# Redesigning a minibinder for ribonuclease P, step by step

The target is ribonuclease P from a Candidatus Diapherotrites archaeon, possibly just one domain of it: MNGGRKDLVQGIAEKRIRILFKLAEEFSSKNAERSRQYIELALRIASRNKAKMPKELKAKYCKKCKSFLSEKNSSLEKKGELAVLKCKECGFERKMGL

The starting design is a 79-residue minibinder: DRDDDDDIDSELDTKIISILRSLAKEILKEIKQLKKEFSSDGGDGDDSDTDDDEQELGTLTIDIKDLLNLLVDIEEEAA

This is the structural model for those sequences.
């Protein structure tokens, strides 16, 4: 993870991911389809650059329907060292570490 | 600072446009920085070249293209 070039690439990718999630949040009540597009792009950026999705953002989207998730349309249930994130839009459940 | 002839009067639209303009400025700045970082080669001549750097730049360049297309689409719709 050292070296200026790799740090620069991953830092740029993370910044772009965070901005896209801000856009997805702003559009989530206004245009859900556009909100999903921003989340899909952020995921593509993370995959292309081998950048980890910031942990707090992992709970803000559904892996199946790509909807932006808030406390109103999702639930997070802790099971020991794992959390189960349930999307109320499509019913998909995802296990994630705490 | 307020030089817009189109007058977009939505509070939400104004916030979204501000976020998008900030993203565009960051992308342009980052493209310039990436060109400097990956093409400045005549400095010391003492570099331990790595093949991974070219792959990393290529993937980030593809992301820039996708981001610019997204920004153009949104900016045209807002104008």
């Amino acid at each position: 993870m050292n070296g200026g070039r790799k740090d620069l690439v991953q830092g740029i990718a993370e910044k772009r991911i965070r901005i896209l999630f801000k856009l997805a949040e702003e559009f989530s009540s206004k245009n859900a389809e556009r909100s999903r597009q921003y989340i899909e792009l952020a995921l593509r950026i993370a995959s292309r650059n081998k950048a980890k999705m910031p942990k707090e953002l992992k709970a803000k989207y559904c892996k199946k329907c790509k909807s932006f998730l808030s406390e109103k349309n999702s639930s997070l249930e802790k099971k020991g060292e794992l959390a189960v994130l349930k999307c109320k839009e499509c019913g998909f459940e995802r296990k994630m570490g705490l | 600072d307020r030089d817009d002839d189109d007058d977009i009067d939505s509070e939400l639209d104004t916030k979204i446009i501000s976020i998008l303009r900030s993203l565009a400025k960051e992308i342009l700045k980052e493209i310039k920085q990436l060109k400097k970082e990956f093409s400045s080669d005549g400095g010391d001549g003492d570099d331990s070249d790595t093949d991974d750097d070219e792959q990393e730049l290529g993937t980030l360049t593809i992301d820039i293209k996708d981001l610019l297309n997204l920004l153009v689409d949104i900016e045209e719709e807002a104008a």

The target's site is almost entirely helical. It mixes hydrophobic and aromatic residues, including I12, L20, L23, F27, Y38 and L41, with basic ones such as R5, R16, K30, R34, R44 and R48. The binder meets it with two helices.

All structures and effects described here come from computational prediction, and real binding may differ. Each step mutates the best design so far, which we call the parent.

## Step 1: K15P+D53L+D63Q+L67F

Is the K15P+D53L+D63Q+L67F variant a stronger binder? No, it is predicted to be weaker, so the parent stays. Binder K15, D53 and D63 form salt bridges with target E26, R5 and R48 respectively, while binder L67 rests against target R16 and L20. The variant cannot be placed reliably, but removing those charges and putting proline in a helix are plausible costs.

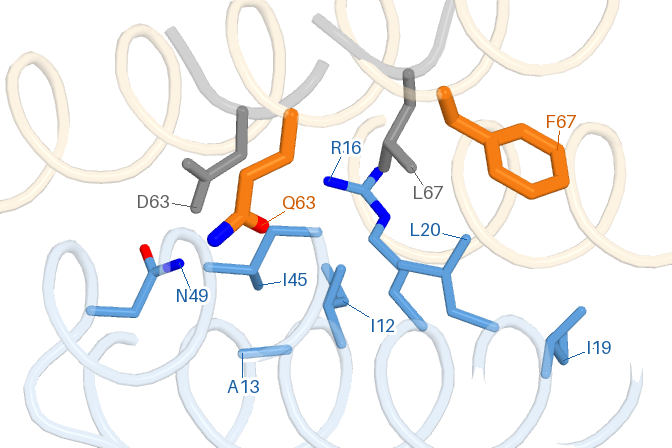
D63Q and L67F overlaid on the parent's pose near target R16, L20 and N49, with old side chains gray, new ones orange and target residues blue. Throughout, dashed lines are the polar contacts of just the one model drawn; the discussion ignores those that don't recur across predictions.

## Step 2: L20Y+E26K+L34I

How does L20Y+E26K+L34I affect binding? Negatively, by prediction, and we keep the parent. There, binder L20 touches target L23, binder L34 meets target L8 and I12, and binder E26 grazes target K15. The variant's pose is uncertain, so contacts cannot explain the loss, though lysine may be unwelcome near so basic a surface.

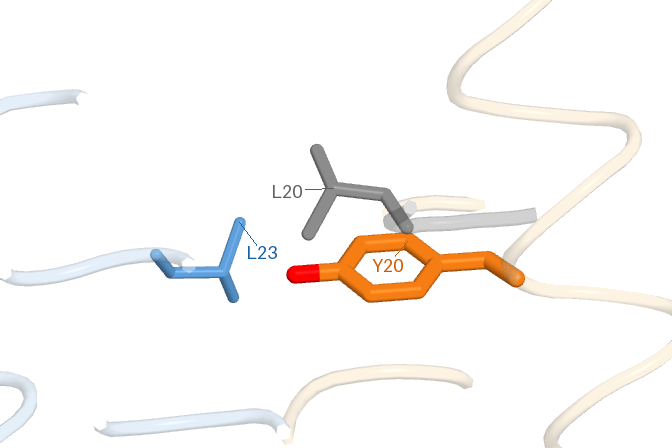
L20Y overlaid on the parent's pose beside target L23.

## Step 3: T14R+I16A+D53A

Does T14R+I16A+D53A favor or disfavor the complex? It is predicted to favor it strongly, and this variant becomes the parent. Binder A16 keeps isoleucine's contact with target F27 but drops target E26. Binder A53 gives up the salt bridge to target R5, and position 14 has no lasting contact before or after.

The pose also shifts. Binder L12 gains target F27, while binder E26 and I27 engage target R16 through a salt bridge and packing. Binder E30, Q33 and L34 lose packing around target L8 and I12. The smaller alanine may let the first helix settle differently, but its effect is not isolated.

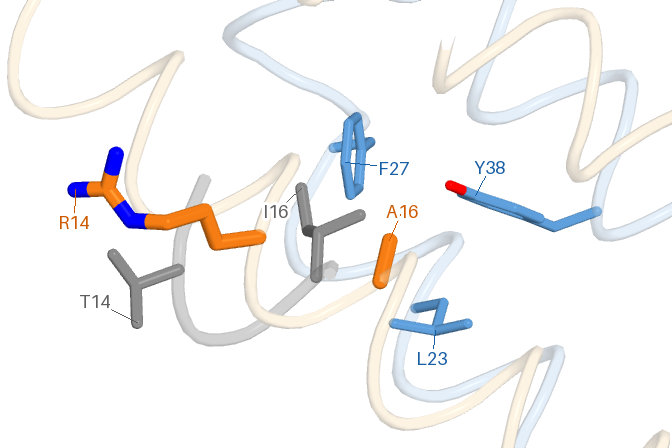
I16A and T14R with target L23, F27 and Y38, the old binder overlaid on the new pose.

## Step 4: E30N+D63E+D66E

Does binding go down after E30N+D63E+D66E? Yes, predicted binding falls sharply, and the parent stands. Binder N30 loses the salt bridge to target R16. Yet binder E63 and E66 keep the aspartates' partners, and E63 adds target R16 and I45. The contacts alone do not explain so large a drop; perhaps the longer acids fit less comfortably.

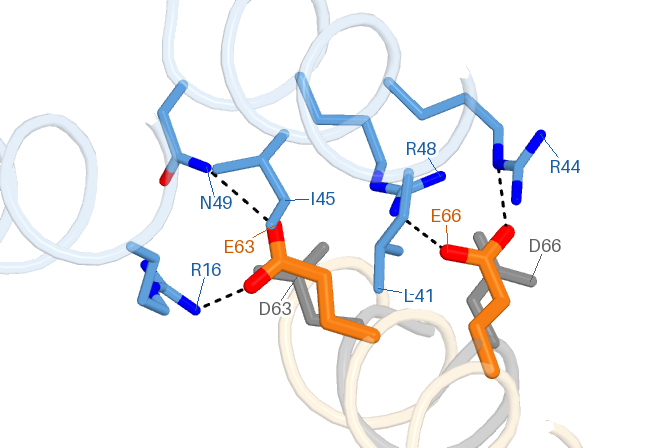
D63E and D66E among target R16, R44, R48 and N49.

## Step 5: L12Y+D52E+D63N+D66W

Does L12Y+D52E+D63N+D66W make a tighter binder? No, it is expected to be far weaker and is dropped. In the parent, L12 lies against target E26, F27 and K30, D52 has no regular partner, and D63 and D66 both pair with target R48, with D66 also bridging to target R44. No dependable pose emerges, but neutralizing both aspartates probably hurts.

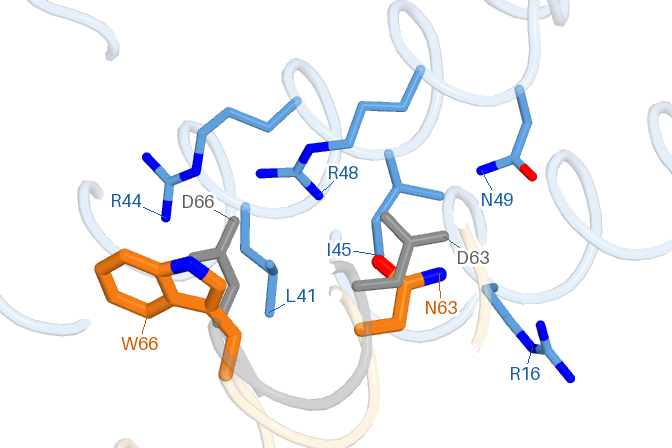
D66W and D63N overlaid on the parent's pose near target R44, R48 and N49.

## Step 6: L12K+A16L+D63L+I74Y

What is the impact of L12K+A16L+D63L+I74Y? Strongly negative in the prediction, so nothing carries forward. The parent's L12 and A16 share target F27, its D63 engages target R48 and N49, and its I74 leans on target R34 and Y38. With all these altered and the new pose unresolved, no single mutation can take the blame.

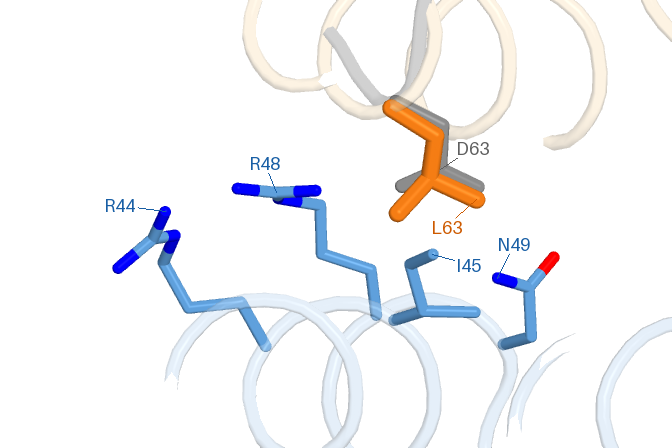
D63L overlaid on the parent's pose beside target R48 and N49.

## Step 7: E26Q+T59V+D63E+L70R

Is complex formation helped or hindered by E26Q+T59V+D63E+L70R? Greatly hindered, as modelled, and the parent remains. Binder E26 pairs with target R16, binder T59 and D63 meet target R48 and N49, and binder L70 covers target Q37 and Y38. The variant's placement is unclear, but arginine at 70 would trade hydrophobic packing for positive charge on an already basic face.

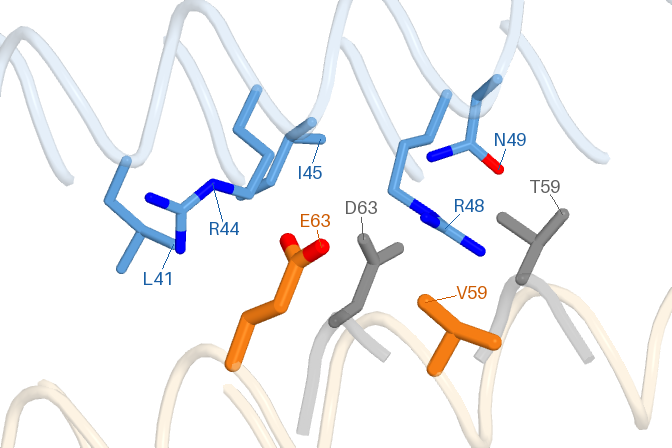
D63E and T59V with target I45, R48 and N49.

## Step 8: D9L+D52Q+D73Q+E76R

Does D9L+D52Q+D73Q+E76R reduce binding? No, predicted binding rises, giving a new parent. Binder D9 only brushed target K30, whereas L9 packs against target F27, an aromatic ring well suited to leucine. Binder Q73 turns a glancing contact with target Q37 into a hydrogen bond. Binder Q52 just reaches target R5 and K6, and position 76 still lacks a steady partner. L9 and Q73 look the likeliest contributors, though neither is tested alone.

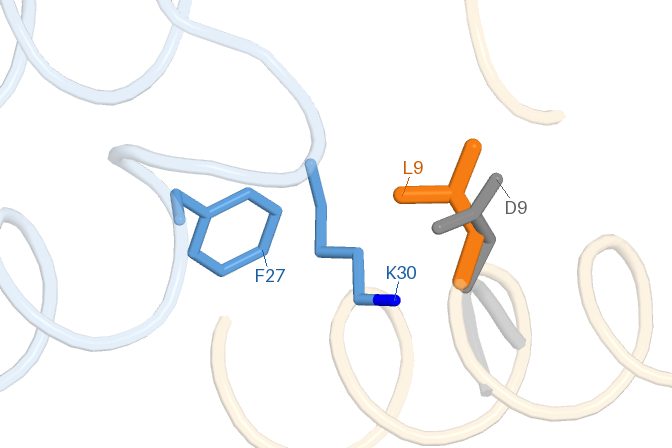
D9L beside target F27 and K30.

## Step 9: K15R+E30F+Q73A

Is K15R+E30F+Q73A a stronger binder than its parent? No, it is computed to be weaker and is set aside. Binder R15 preserves the salt bridge to target E26. Binder F30 exchanges the bridge to target R16 for packing against target L8, V9 and I12, and binder A73 loses the hydrogen bond to target Q37. The added hydrophobic contact apparently does not repay the polar losses.

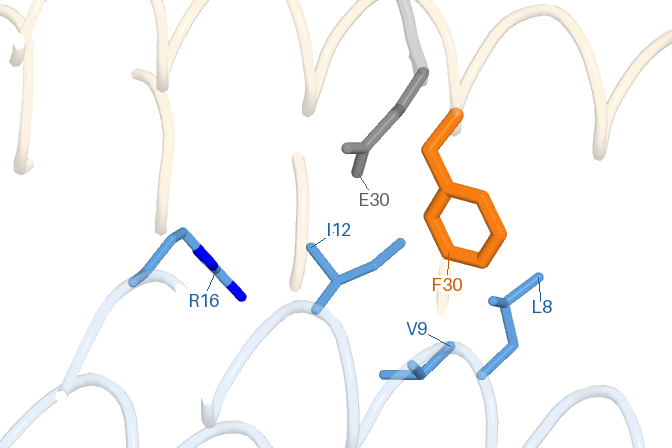
E30F among target L8, V9, I12 and R16.

## Step 10: E26D+E30N+L34E+D66T

How would we describe the effect of E26D+E30N+L34E+D66T? Very negative, according to the prediction, so the parent holds. Its E26 and L34 now touch the target only lightly, but its E30 pairs with target R16 and its D66 with target R44 and R48. The variant has no trustworthy pose; losing those two acids is a reasonable suspect.

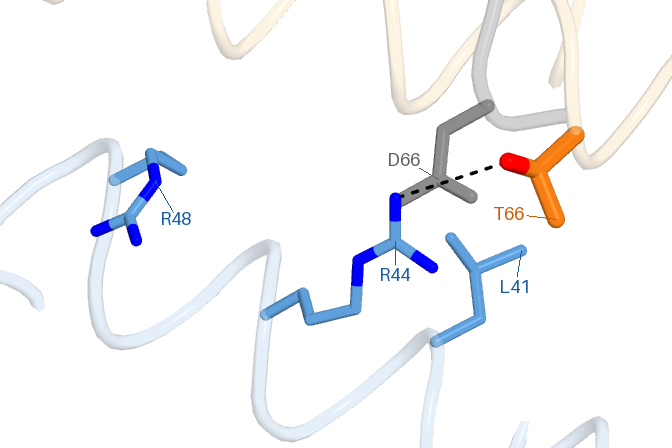
D66T beside target L41, R44 and R48.

## Step 11: L12H+I19M+E26H+E30S

Is the complex favored or disfavored by L12H+I19M+E26H+E30S? Heavily disfavored in the model, and we discard the variant. The parent's L12 contacts target F27 and K30, its I19 contacts target L23, and its E26 grazes target R16 beside the E30 salt bridge. The new arrangement is uncertain, but hydrophobic and polar contacts along the first helix may suffer together.

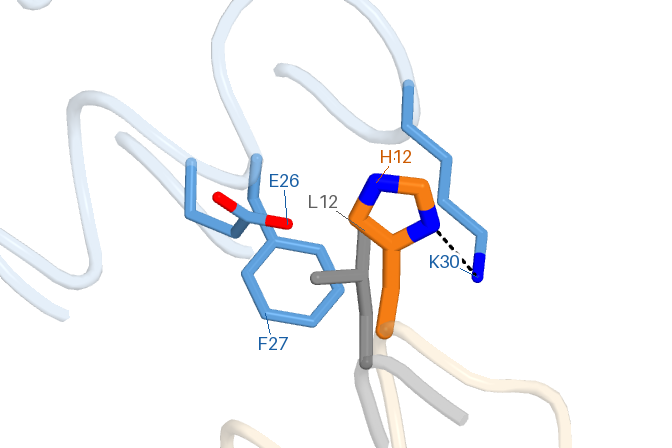
L12H near target E26, F27 and K30.

## Step 12: D13S+L20F+E37Q

Does binding weaken with D13S+L20F+E37Q? No, it is predicted to strengthen, and this becomes the parent. Binder L20 only skimmed target L20, L23 and Y38, whereas F20 packs against them and target L41 too. Binder S13 gives up a salt bridge to target R34, which binder L70 now touches, and binder position 37 stays without a stable contact. The larger ring filling a hydrophobic gap is the likeliest explanation, although the mutations arrive together.

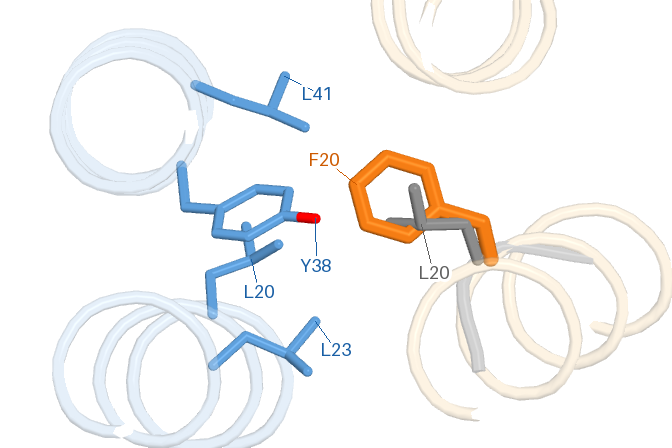
L20F among target L20, L23, Y38 and L41.

## Step 13: E30Q+I62G+E77D

Does the E30Q+I62G+E77D variant bind more tightly? No, it is expected to bind about as well, so we retain the parent. Binder Q30 replaces the salt bridge to target R16 with a hydrogen bond, binder D77 keeps the bridge to target R34, and binder G62 loses most of its contact with target R48. This suggests that position 30 can manage without a charge if it still reaches the arginine.

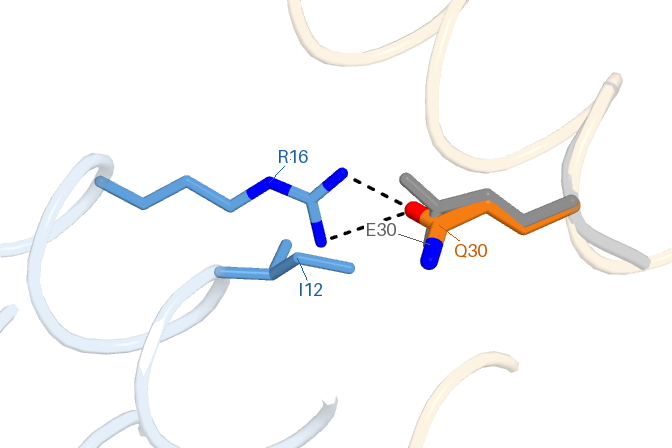
E30Q beside target I12 and R16.

## Step 14: I27V+E30L+L70F+I74V

What does I27V+E30L+L70F+I74V do to binding? The predicted effect is severely negative, leaving the parent in place. Binder I27 and E30 hold target R16, while binder L70 and I74 lie over target R34 and Y38. The variant cannot be positioned with confidence, but leucine's side chain cannot hydrogen bond to arginine, and the other size changes may spoil the packing.

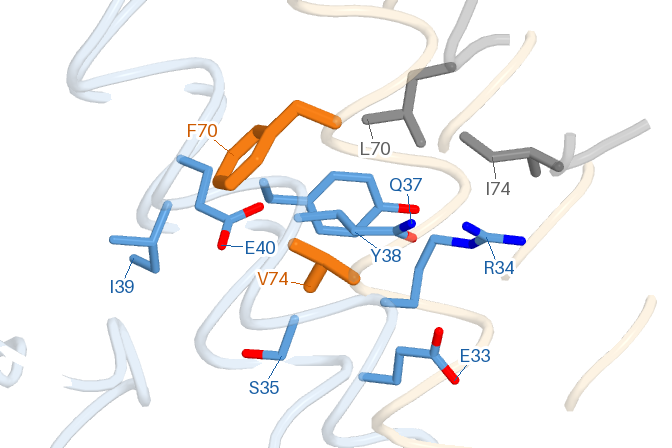
L70F and I74V overlaid on the parent's pose near target R34, Q37 and Y38.

## Step 15: S48Q+D66L+E77W

Does S48Q+D66L+E77W encourage or discourage association? It strongly discourages it in the prediction and is not kept. Binder S48 hardly reaches target N2, but binder D66 bridges to target R44 and R48, and binder E77 to target R34. Hydrophobic replacements cannot make those salt bridges, which may be why no clear pose appears.

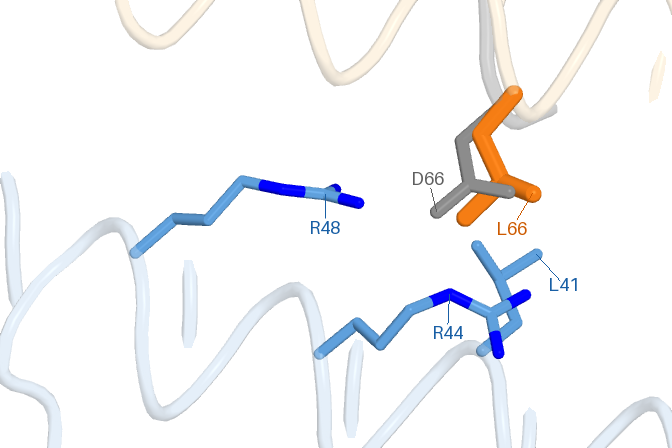
D66L overlaid on the parent's pose beside target L41, R44 and R48.

## Step 16: L12E+A16I+D63Q

Does binding drop after L12E+A16I+D63Q? Yes, computed binding drops steeply, and the parent is unchanged. Binder L12 and A16 pack around target F27, and binder D63 pairs with target R48 and N49. Without a reliable new pose, we can only infer the costs: charge beside the ring, crowding at 16 and a missing salt bridge.

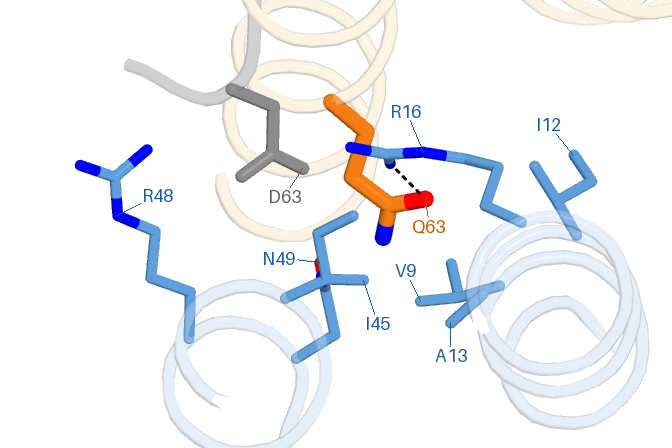
D63Q near target I45, R48 and N49.

## Step 17: L23F+I62T+D66E

Is the L23F+I62T+D66E variant stronger? No, it is predicted to be much weaker, and the parent stays. Binder F23 packs against target R16, I19 and L20, where leucine made only light contact. Binder T62 still touches target R48, and binder E66 retains the bridges to target R44 and R48. However, binder F20 loses target L41 and binder L70 loses target R34, so the larger side chains may disturb the fit elsewhere.

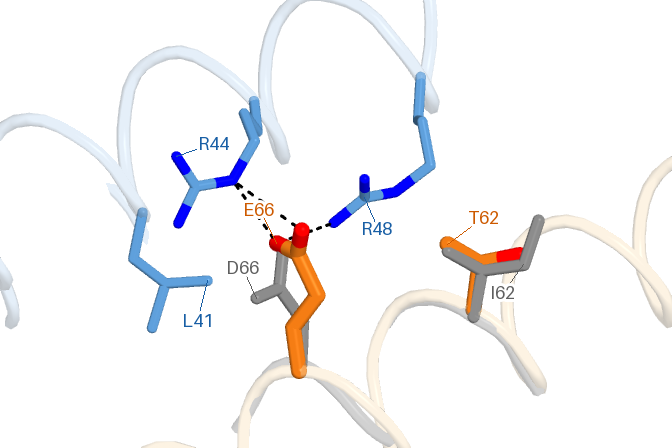
D66E and I62T with target L41, R44 and R48.

## The resulting design

The best design comes from step 12 and combines T14R+I16A+D53A, D9L+D52Q+D73Q+E76R and D13S+L20F+E37Q. It is predicted to bind far better than the start, with a confidently modelled interface.

Its sequence is: DRDDDDDILSELSRKAISIFRSLAKEILKEIKQLKKQFSSDGGDGDDSDTDQAEQELGTLTIDIKDLLNLLVQIEREAA

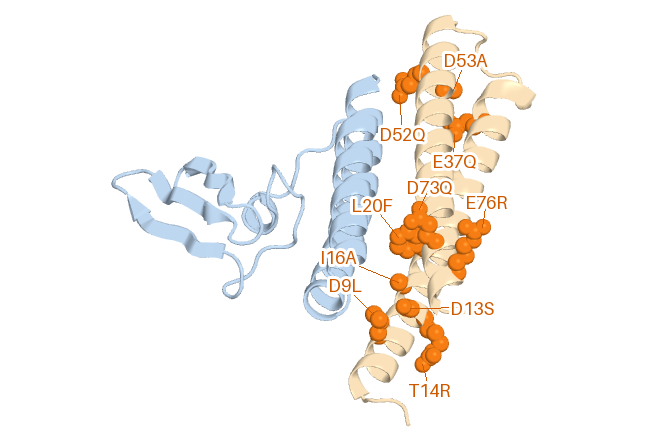
The whole final complex, with the target pale blue, the binder pale orange and side chains that differ from the start as orange spheres.

## What this target wants

Because mutations always come in groups, preferences at single positions are inferences. On the binder's first helix, the predictions favor a hydrophobic face over target L23 and F27: leucines at 9 and 12, a small alanine at 16 and isoleucine at 19. Phenylalanine at 20 extends that face to target L20, Y38 and L41. Further along, binder E26, I27 and E30 surround target R16, and glutamine appears acceptable at 30.

On the second helix, they favor aspartates at 63 and 66, facing target R44, R48 and N49. Every variant that changes either fares worse, even with glutamate. Binder L70 and I74 supply aliphatic packing against target R34 and Y38, binder Q73 hydrogen bonds to target Q37, and either acid at 77 can pair with target R34.

The predictions argue against neutralizing or lengthening those two aspartates, putting polar residues at binder position 12, enlarging 16, or giving 30 a side chain that makes no polar contact with target R16.